# Shaping a nanobody against a GspE N-terminal domain protein

The target is a type II secretion system protein GspE N-terminal domain-containing protein from Planctomycetota.

Target sequence: MKIGEFLVKNNYISQETLNEVLSLQKHDNNLRIGELLVKMEAITKKDLLQYINEYIKVATNIDMGEAKDWLSQDQVDNMFSKYFNSHN

Starting nanobody, numbered sequentially: QGQLVESGGGLVQPGGSLRLSCADAGSEFSKNPFGWYRQAPGKERELVARITSSGIAFYADFVKGRFTISRDNAKSTLYLQMNSLKPEDTAMYYCAKYEYDPRPSSTKYWGQGTRVTVSA

Here is the predicted structure of the unmutated complex.
């Protein structure tokens, strides 16, 4: 399941919000959808981190809470960013 | 969460300019992002521009530098400066107040709209 589909399916954002955010960032080849949503103030960074954790549980069947016990915060942030790097 | 009232629409010739205003009678204007949308007859409503609570602006590709969104927090007013207007810009223009709350949905509060007609 793609991250954009996950966010909409779980009511974290509306389909309209996803479409609008994508329409506003046509030139940015490197921004991920999660970072874009925060930059445009469509969601907060705190909520994004919560949504990423839920997505990873669903997509990988891994609880990131356990992973955080042995990873630095930078490593966790990088893993989350990589999961959001392909909206399609 | 607020009452939004758009104004400043009207009839203008191609190449002309208009400035739209959106007054927010509600509270907490400075804490919310805002947007301008438009709806032409027979078409779906589309996002024109979005502005963050701190004043950072984003534009739809079709704007191509012709429009500028801005905000005046002291007056609780959102603006859209529209230059180099074309007939295809003819539409009802709406302001929207986005819910900044991180709740599960992105809720918008709409004004009633102001009409812009661009014709020779």
């Amino acid at each position: 399941m793609k991250i954009g589909e996950f966010l909409v399916k779980n009511n974290y954002i509306s389909q309209e919000t996803l479409n609008e955010v994508l329409s506003l960032q046509k030139h940015d080849n490197n921004l991920r959808i999660g970072e874009l949503l925060v930059k445009m103030e469509a969601i907060t960074k705190k909520d994004l981190l919560q949504y990423i954790n839920e997505y990873i549980k669903v997509a990988t069947n891994i609880d990131m809470g356990e992973a955080k016990d042995w990873l630095s915060q930078d490593q966790v942030d990088n893993m989350f960013s990589k999961y959001f790097n392909s909206h399609n | 969460q607020g009452q939004l009232v758009e104004s400043g629409g009207g009839l203008v010739q191609p190449g002309g300019s208009l400035r739209l205003s959106c007054a927010d009678a509600g509270s907490e204007f400075s804490k919310n992002p805002f947007g301008w949308y438009r709806q032409a007859p027979g078409k779906e409503r589309e996002l024109v521009a979005r502005i963050t609570s701190s004043g950072i602006a984003f534009y739809a590709d079709f704007v191509k530098g012709r429009f500028t969104i801005s905000r005046d927090n002291a007056k609780s007013t959102l603006y859209l400066q529209m230059n180099s207007l074309k007939p295809e810009d003819t539409a009802m223009y709406y302001c929207a107040k986005y819910e900044y709350d991180p709740r599960p949905s992105s809720t918008k509060y709409w004004g009633q709209g102001t009409r812009v007609t661009v014709s020779a």

All structures and binding changes here are computed predictions, not measurements.

## The CDR loops around target residues 40–47

The first candidate carries S53T+S105A+S106E, replacing one CDR2 serine and two in CDR3. Their contacts are unknown, since the starting nanobody cannot be placed reliably. Predicted affinity increases greatly, and this becomes the reference. Binder T53 hydrogen-bonds to target E41, A105 pairs backbones with target Y12 and rests on target I43, and E106 hydrogen-bonds to target T17 and leans on target A42. Anchoring both loops plausibly outweighs the repulsion between E106 and nearby target E20.

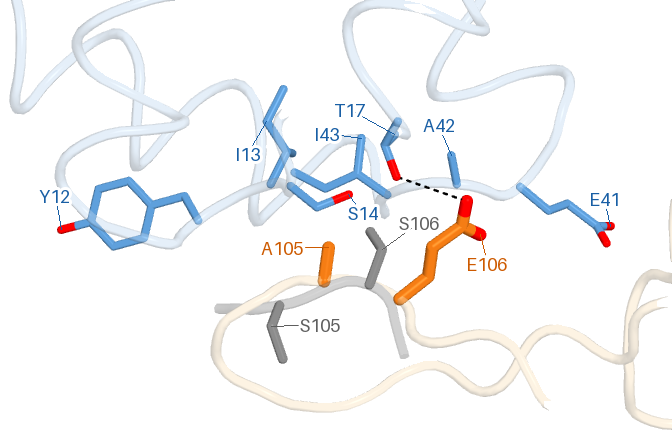
S105A and S106E near target Y12, T17, A42 and I43, with old side chains gray, new ones orange and target residues blue. In every panel, a dashed line is a polar contact in that particular model; the discussion ignores those that don't recur across predictions.

Next comes P33A+R50K+Y100F. Binder P33 grazes target E41, R50 hydrogen-bonds to the backbone of target M40, and Y100 lies against target I43 and T44 while hydrogen-bonding to target D47. Predicted affinity decreases sharply, leaving no dependable pose. Though conservative, the mutations may cost two hydrogen bonds: phenylalanine lacks the hydroxyl, and lysine lacks arginine's reach.

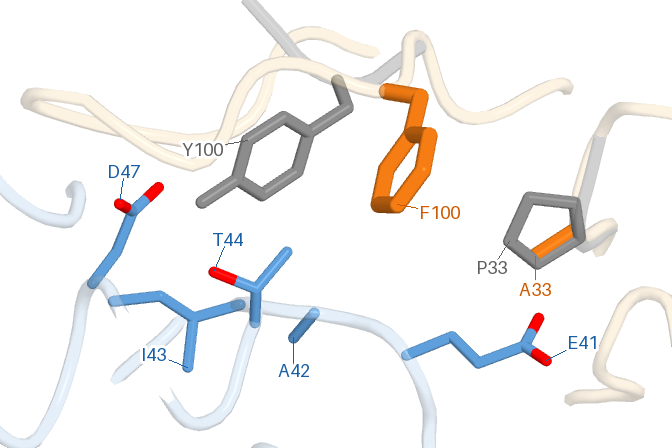
Y100F and P33A overlaid on the reference pose, beside target E41, I43, T44 and D47.

R50L+I56E changes the same arginine, which also packs against target M40 and A42, and binder I56, which brushes target K39. The result is a large decrease in predicted affinity and an uncertain placement. Leucine cannot supply the side-chain hydrogen bond, and the added glutamate may be unwelcome on an acidic surface.

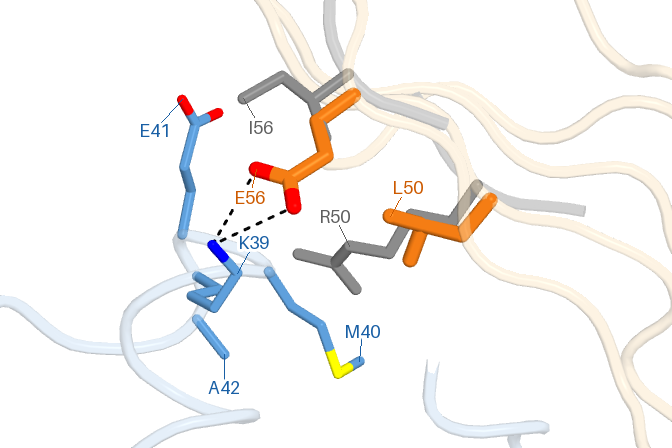
R50L and I56E beside target K39, M40, E41 and A42.

T53V+S54I+E106M puts hydrophobic side chains where T53 bonds to target E41, S54 skims that glutamate, and E106 bonds to target T17. Predicted affinity falls steeply. V53 keeps the backbone hydrogen bond and M106 still meets target A42, but both side-chain hydrogen bonds vanish, along with some packing elsewhere. Nonpolar contact seems a poor substitute here.

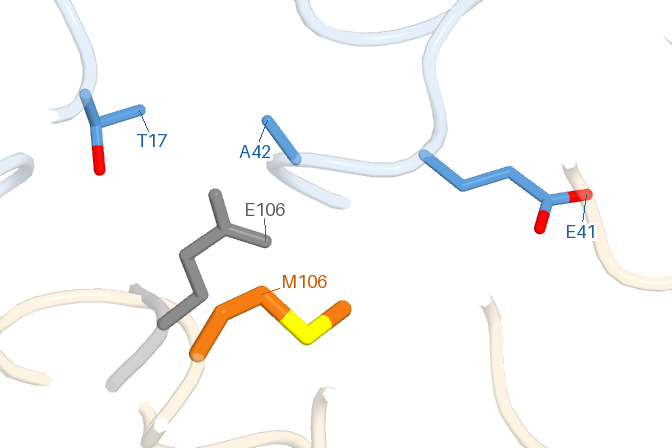
E106M with target T17, E41 and A42.

## The CDR3 tip and the CDR2 flank

In Y100W+P104T+A105F, the tyrosine bonded to target D47 changes along with P104, which sits on target N11 and I13, and A105, the backbone partner of target Y12. Predicted affinity decreases. F105 packs against target N11, Y12 and Y51, but the backbone pairing is gone, and W100 and T104 make only glancing contacts. The added bulk probably displaces the loop.

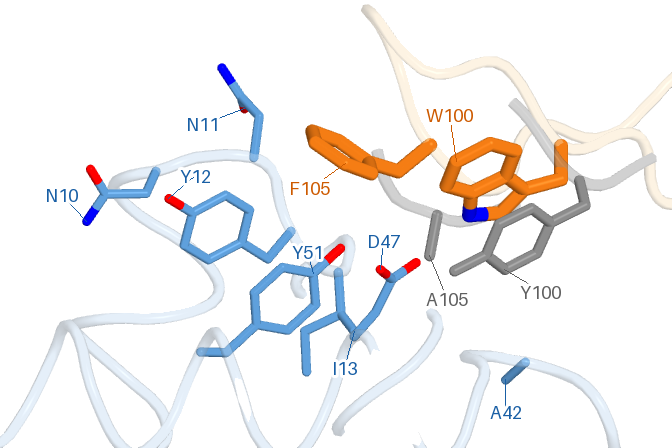
A105F and Y100W among target N11, Y12, A42, D47 and Y51.

Binder Y59 pairs backbones with target Q25, while R103 bonds to the backbone of target N10 and lies along target N11 and Y12. With Y59W+R103Y, predicted affinity drops heavily and no convincing complex emerges. Larger or stiffer rings may fit poorly, though the contacts do not settle the cause.

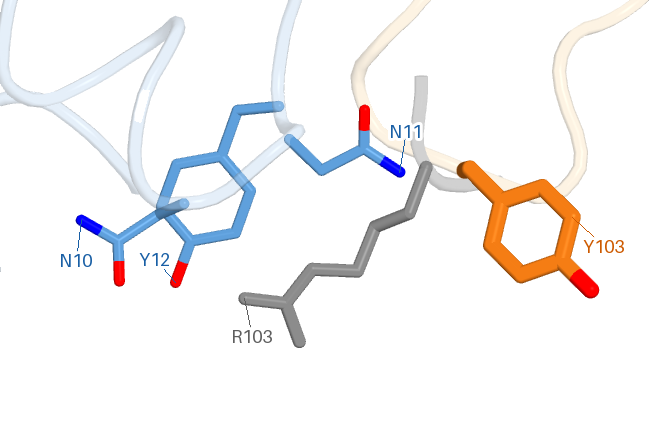
R103Y superimposed on the reference pose, near target N10, N11 and Y12.

F58W+R103S+K108Y alters that arginine again, together with F58, which covers target L24, L36, K39 and M40, and K108, which forms salt bridges with target E16 and E20. Predicted affinity decreases greatly, and the pose becomes unreliable. Tyrosine cannot replace the positive charge, and tryptophan may overfill the largely hydrophobic patch.

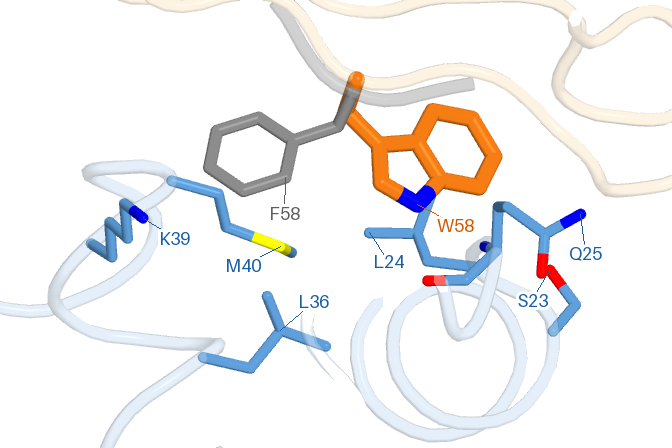
F58W overlaid on the reference pose, against target L24, L36, K39 and M40.

The candidate T52R+S54T+E106N changes T52, packed against target M40 and E41, S54 at the edge of target E41, and E106 beside target T17. A large decrease in predicted affinity follows. Yet R52 gains a salt bridge to target E41 and a hydrogen bond to the backbone of target K39, and N106 still bonds to target T17. Binder R103 and P104 lose contacts with target residues 10–12, so the local gains may come at the CDR3 tip's expense.

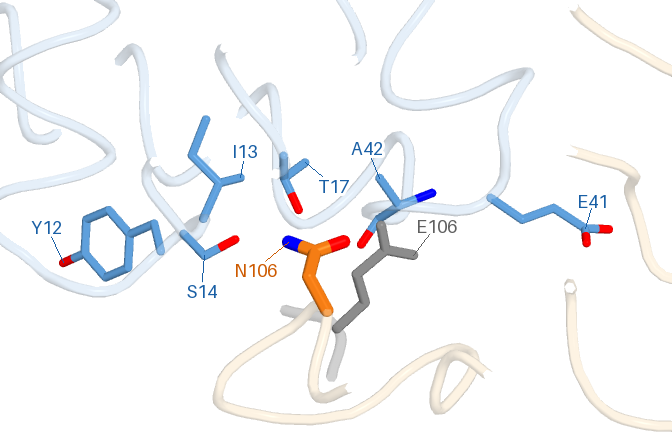
E106N near target T17, E41 and A42.

F58V+R103F+E106W shrinks the ring on the hydrophobic patch to a small branched side chain and replaces the hydrogen-bond partners of target N10 and T17 with aromatics. Predicted affinity is far lower, with no trustworthy placement. Valine may underfill the patch, while tryptophan may crowd target A42.

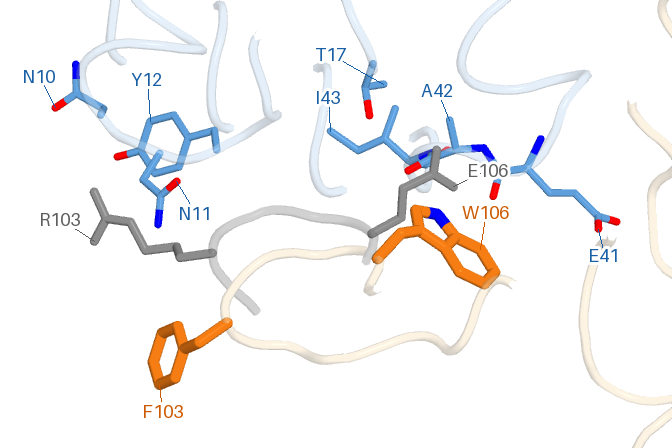
E106W and R103F laid over the reference pose, near target N10, Y12, T17 and A42.

## The target's acidic helices

F58L+Y100R+K108R revisits the phenylalanine over target L24 and M40, the tyrosine at target D47, and the lysine between target E16 and E20. Predicted affinity increases, and all three mutations pass into the reference. R100 forms a salt bridge with target D47 and hydrogen-bonds to target Y51 and the backbone of target A42. R108 bridges to target E20 and hydrogen-bonds to target S14 and T17, while L58 retains most of the packing. Binder R50 and Y98 also engage target E20, although Y59 and R103 lose their hydrogen bonds. Arginine's combination of charge and multiple donors likely helps, but no mutation can be credited alone.

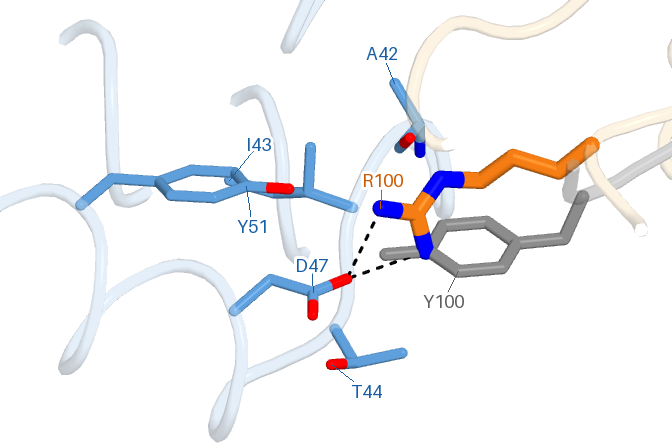
Y100R with target A42, D47 and Y51.

T52R+Y98N+E106L replaces the threonine on target M40 and E41, the tyrosine now bonded to target E20, and the glutamate at target T17. Predicted affinity decreases sharply, and the nanobody has no well-defined position. Asparagine is probably too short to stand in for Y98, and leucine's side chain cannot hydrogen-bond.

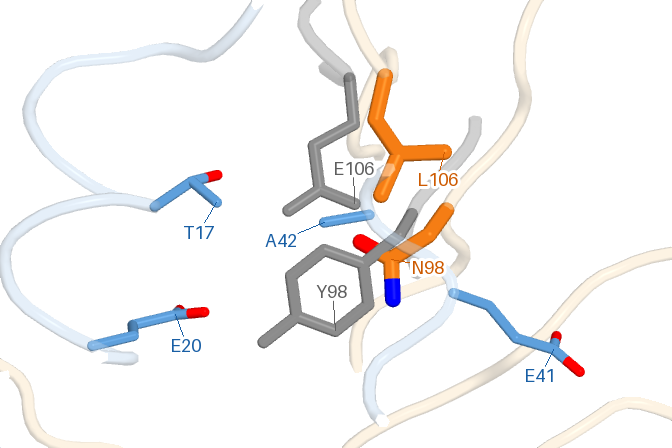
E106L and Y98N beside target T17, E20 and A42.

With T53K+R108T, the residues changing are the threonine bonded to target E41 and the arginine spanning target S14, E16, T17 and E20. Predicted affinity goes down. K53 keeps the backbone bond but loses the side-chain one without forming a salt bridge, and T108 bonds only to target E16. The thinner polar network is the likely cost.

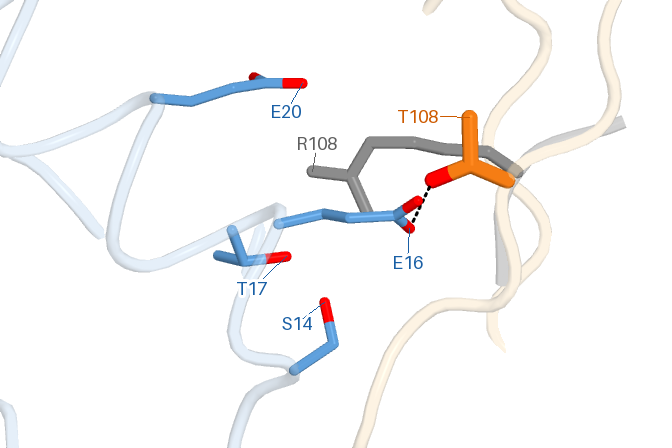
R108T facing target S14, E16, T17 and E20.

E99V+R103G changes two CDR3 residues that have no persistent target contact in the current reference. There is an increase in predicted affinity, making this the reference. Neither new residue engages the target steadily, so direct contacts do not explain the gain. Glycine may relax the loop, or removing E99 may ease repulsion from the acidic surface.

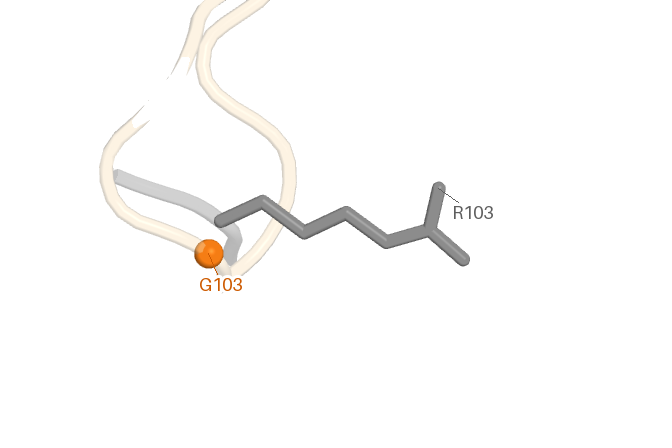
R103G, with no target residue near enough to be drawn.

## CDR3 between target T17 and A42

Y98I+E106R+R108K alters three residues that together hold target T17 and E20. Predicted affinity decreases by a wide margin. I98 loses contact, R106 bonds to the backbone of target E41 instead of target T17, and K108 bridges target E16 and E20 without arginine's bonds to target S14 and T17. Relieving repulsion at position 106 apparently cannot repay these losses.

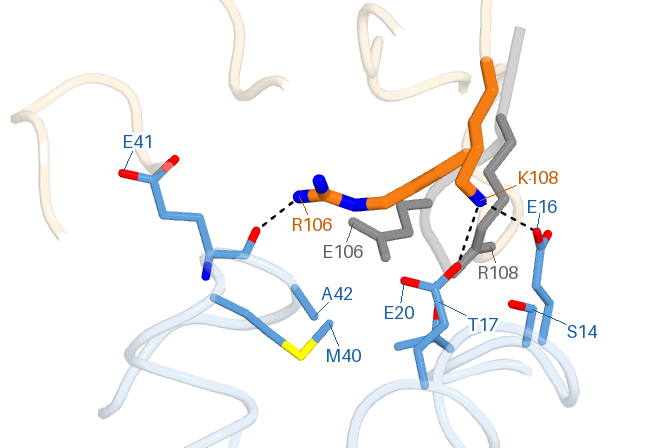
E106R and R108K among target E16, T17, E20 and E41.

Binder P104 now rests on target Y12, A105 on target I13, and E106 on target A42. P104Y+A105W+E106R enlarges all three. Predicted affinity falls greatly, and no reliable pose remains. This stretch probably lies too close to the target for so much bulk.

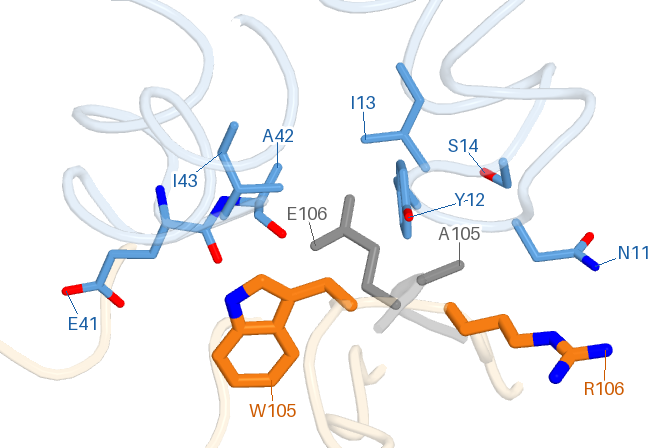
A105W and E106R near target Y12, I13 and A42.

Y98N+E106T shortens the side chains bonded to target E20 and T17. It brings a large decrease in predicted affinity, with the binding mode unresolved. Both replacements are polar, suggesting that reach and shape matter too.

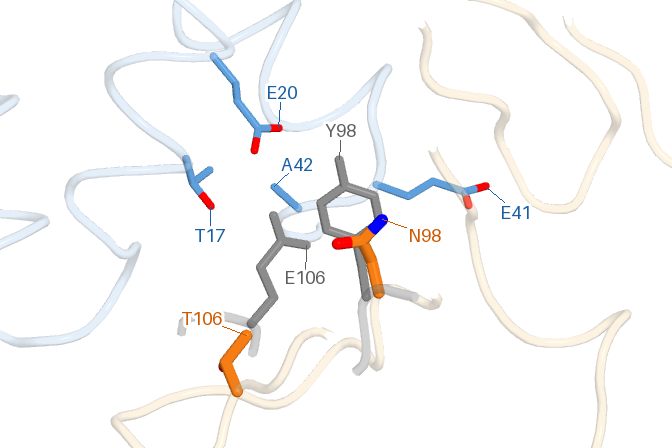
E106T and Y98N with target T17, E20 and A42.

S54R+L58M+E106D changes the serine skimming target E41, the leucine on target L24, K39 and M40, and the glutamate bonded to target T17. Predicted affinity decreases. R54 still only grazes target E41, D106 keeps the hydrogen bond, and M58 loses target K39. Since D106 also stops packing against target A42, a looser fit is a plausible cause.

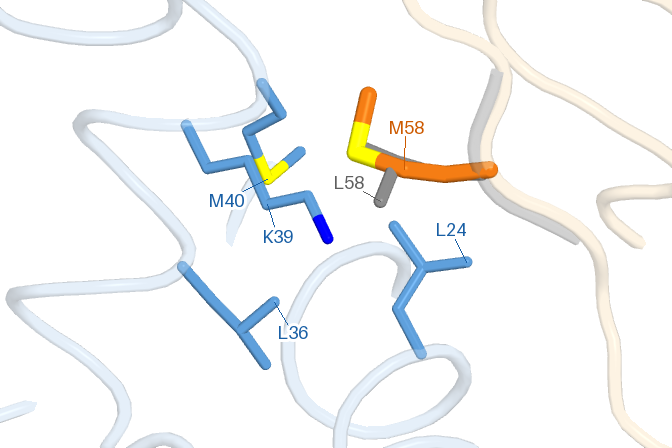
L58M beside target L24, L36, K39 and M40.

## The assembled interface

The best design overall is S53T+F58L+E99V+Y100R+R103G+S105A+S106E+K108R, with a confidently modelled interface and far higher predicted affinity than the start.

Final sequence: QGQLVESGGGLVQPGGSLRLSCADAGSEFSKNPFGWYRQAPGKERELVARITTSGIALYADFVKGRFTISRDNAKSTLYLQMNSLKPEDTAMYYCAKYVRDPGPAETRYWGQGTRVTVSA

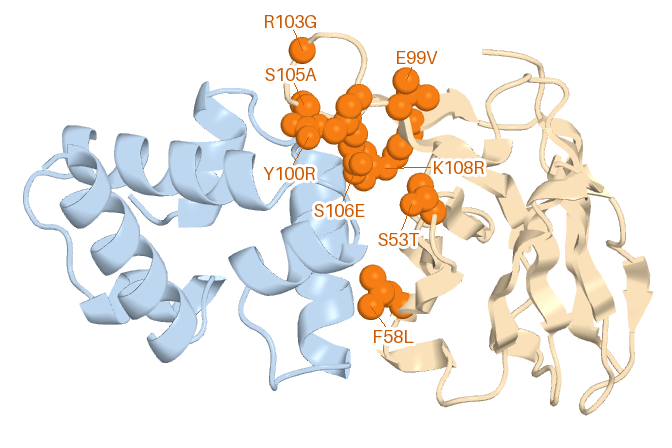
The whole final complex, with the target pale blue, the binder pale orange and side chains that differ from the start as orange spheres.

Because mutations always come in groups, preferences at single positions are inferences. The predictions favor long hydrogen-bond donors facing the target's acids: binder Y37, R50, Y98 and R108 around target E20, and R100 at target D47. They also favor aliphatic packing, with binder L47 and L58 on target L24 and L58 extending to target M40, and compact threonines at binder positions 52 and 53 against target E41.

In CDR3, the favored pattern is V99 and G103 without steady contacts, compact P104 and A105 against target Y12 and I13, and E106 reaching both target T17 and A42. Every candidate replacing that glutamate has lower predicted affinity, despite its like-charged neighbor. The predictions argue against bulky rings at the CDR3 tip, arginine at binder position 52, shorter side chains at 50, 98 or 108, and trading hydrogen bonds for hydrophobic contact.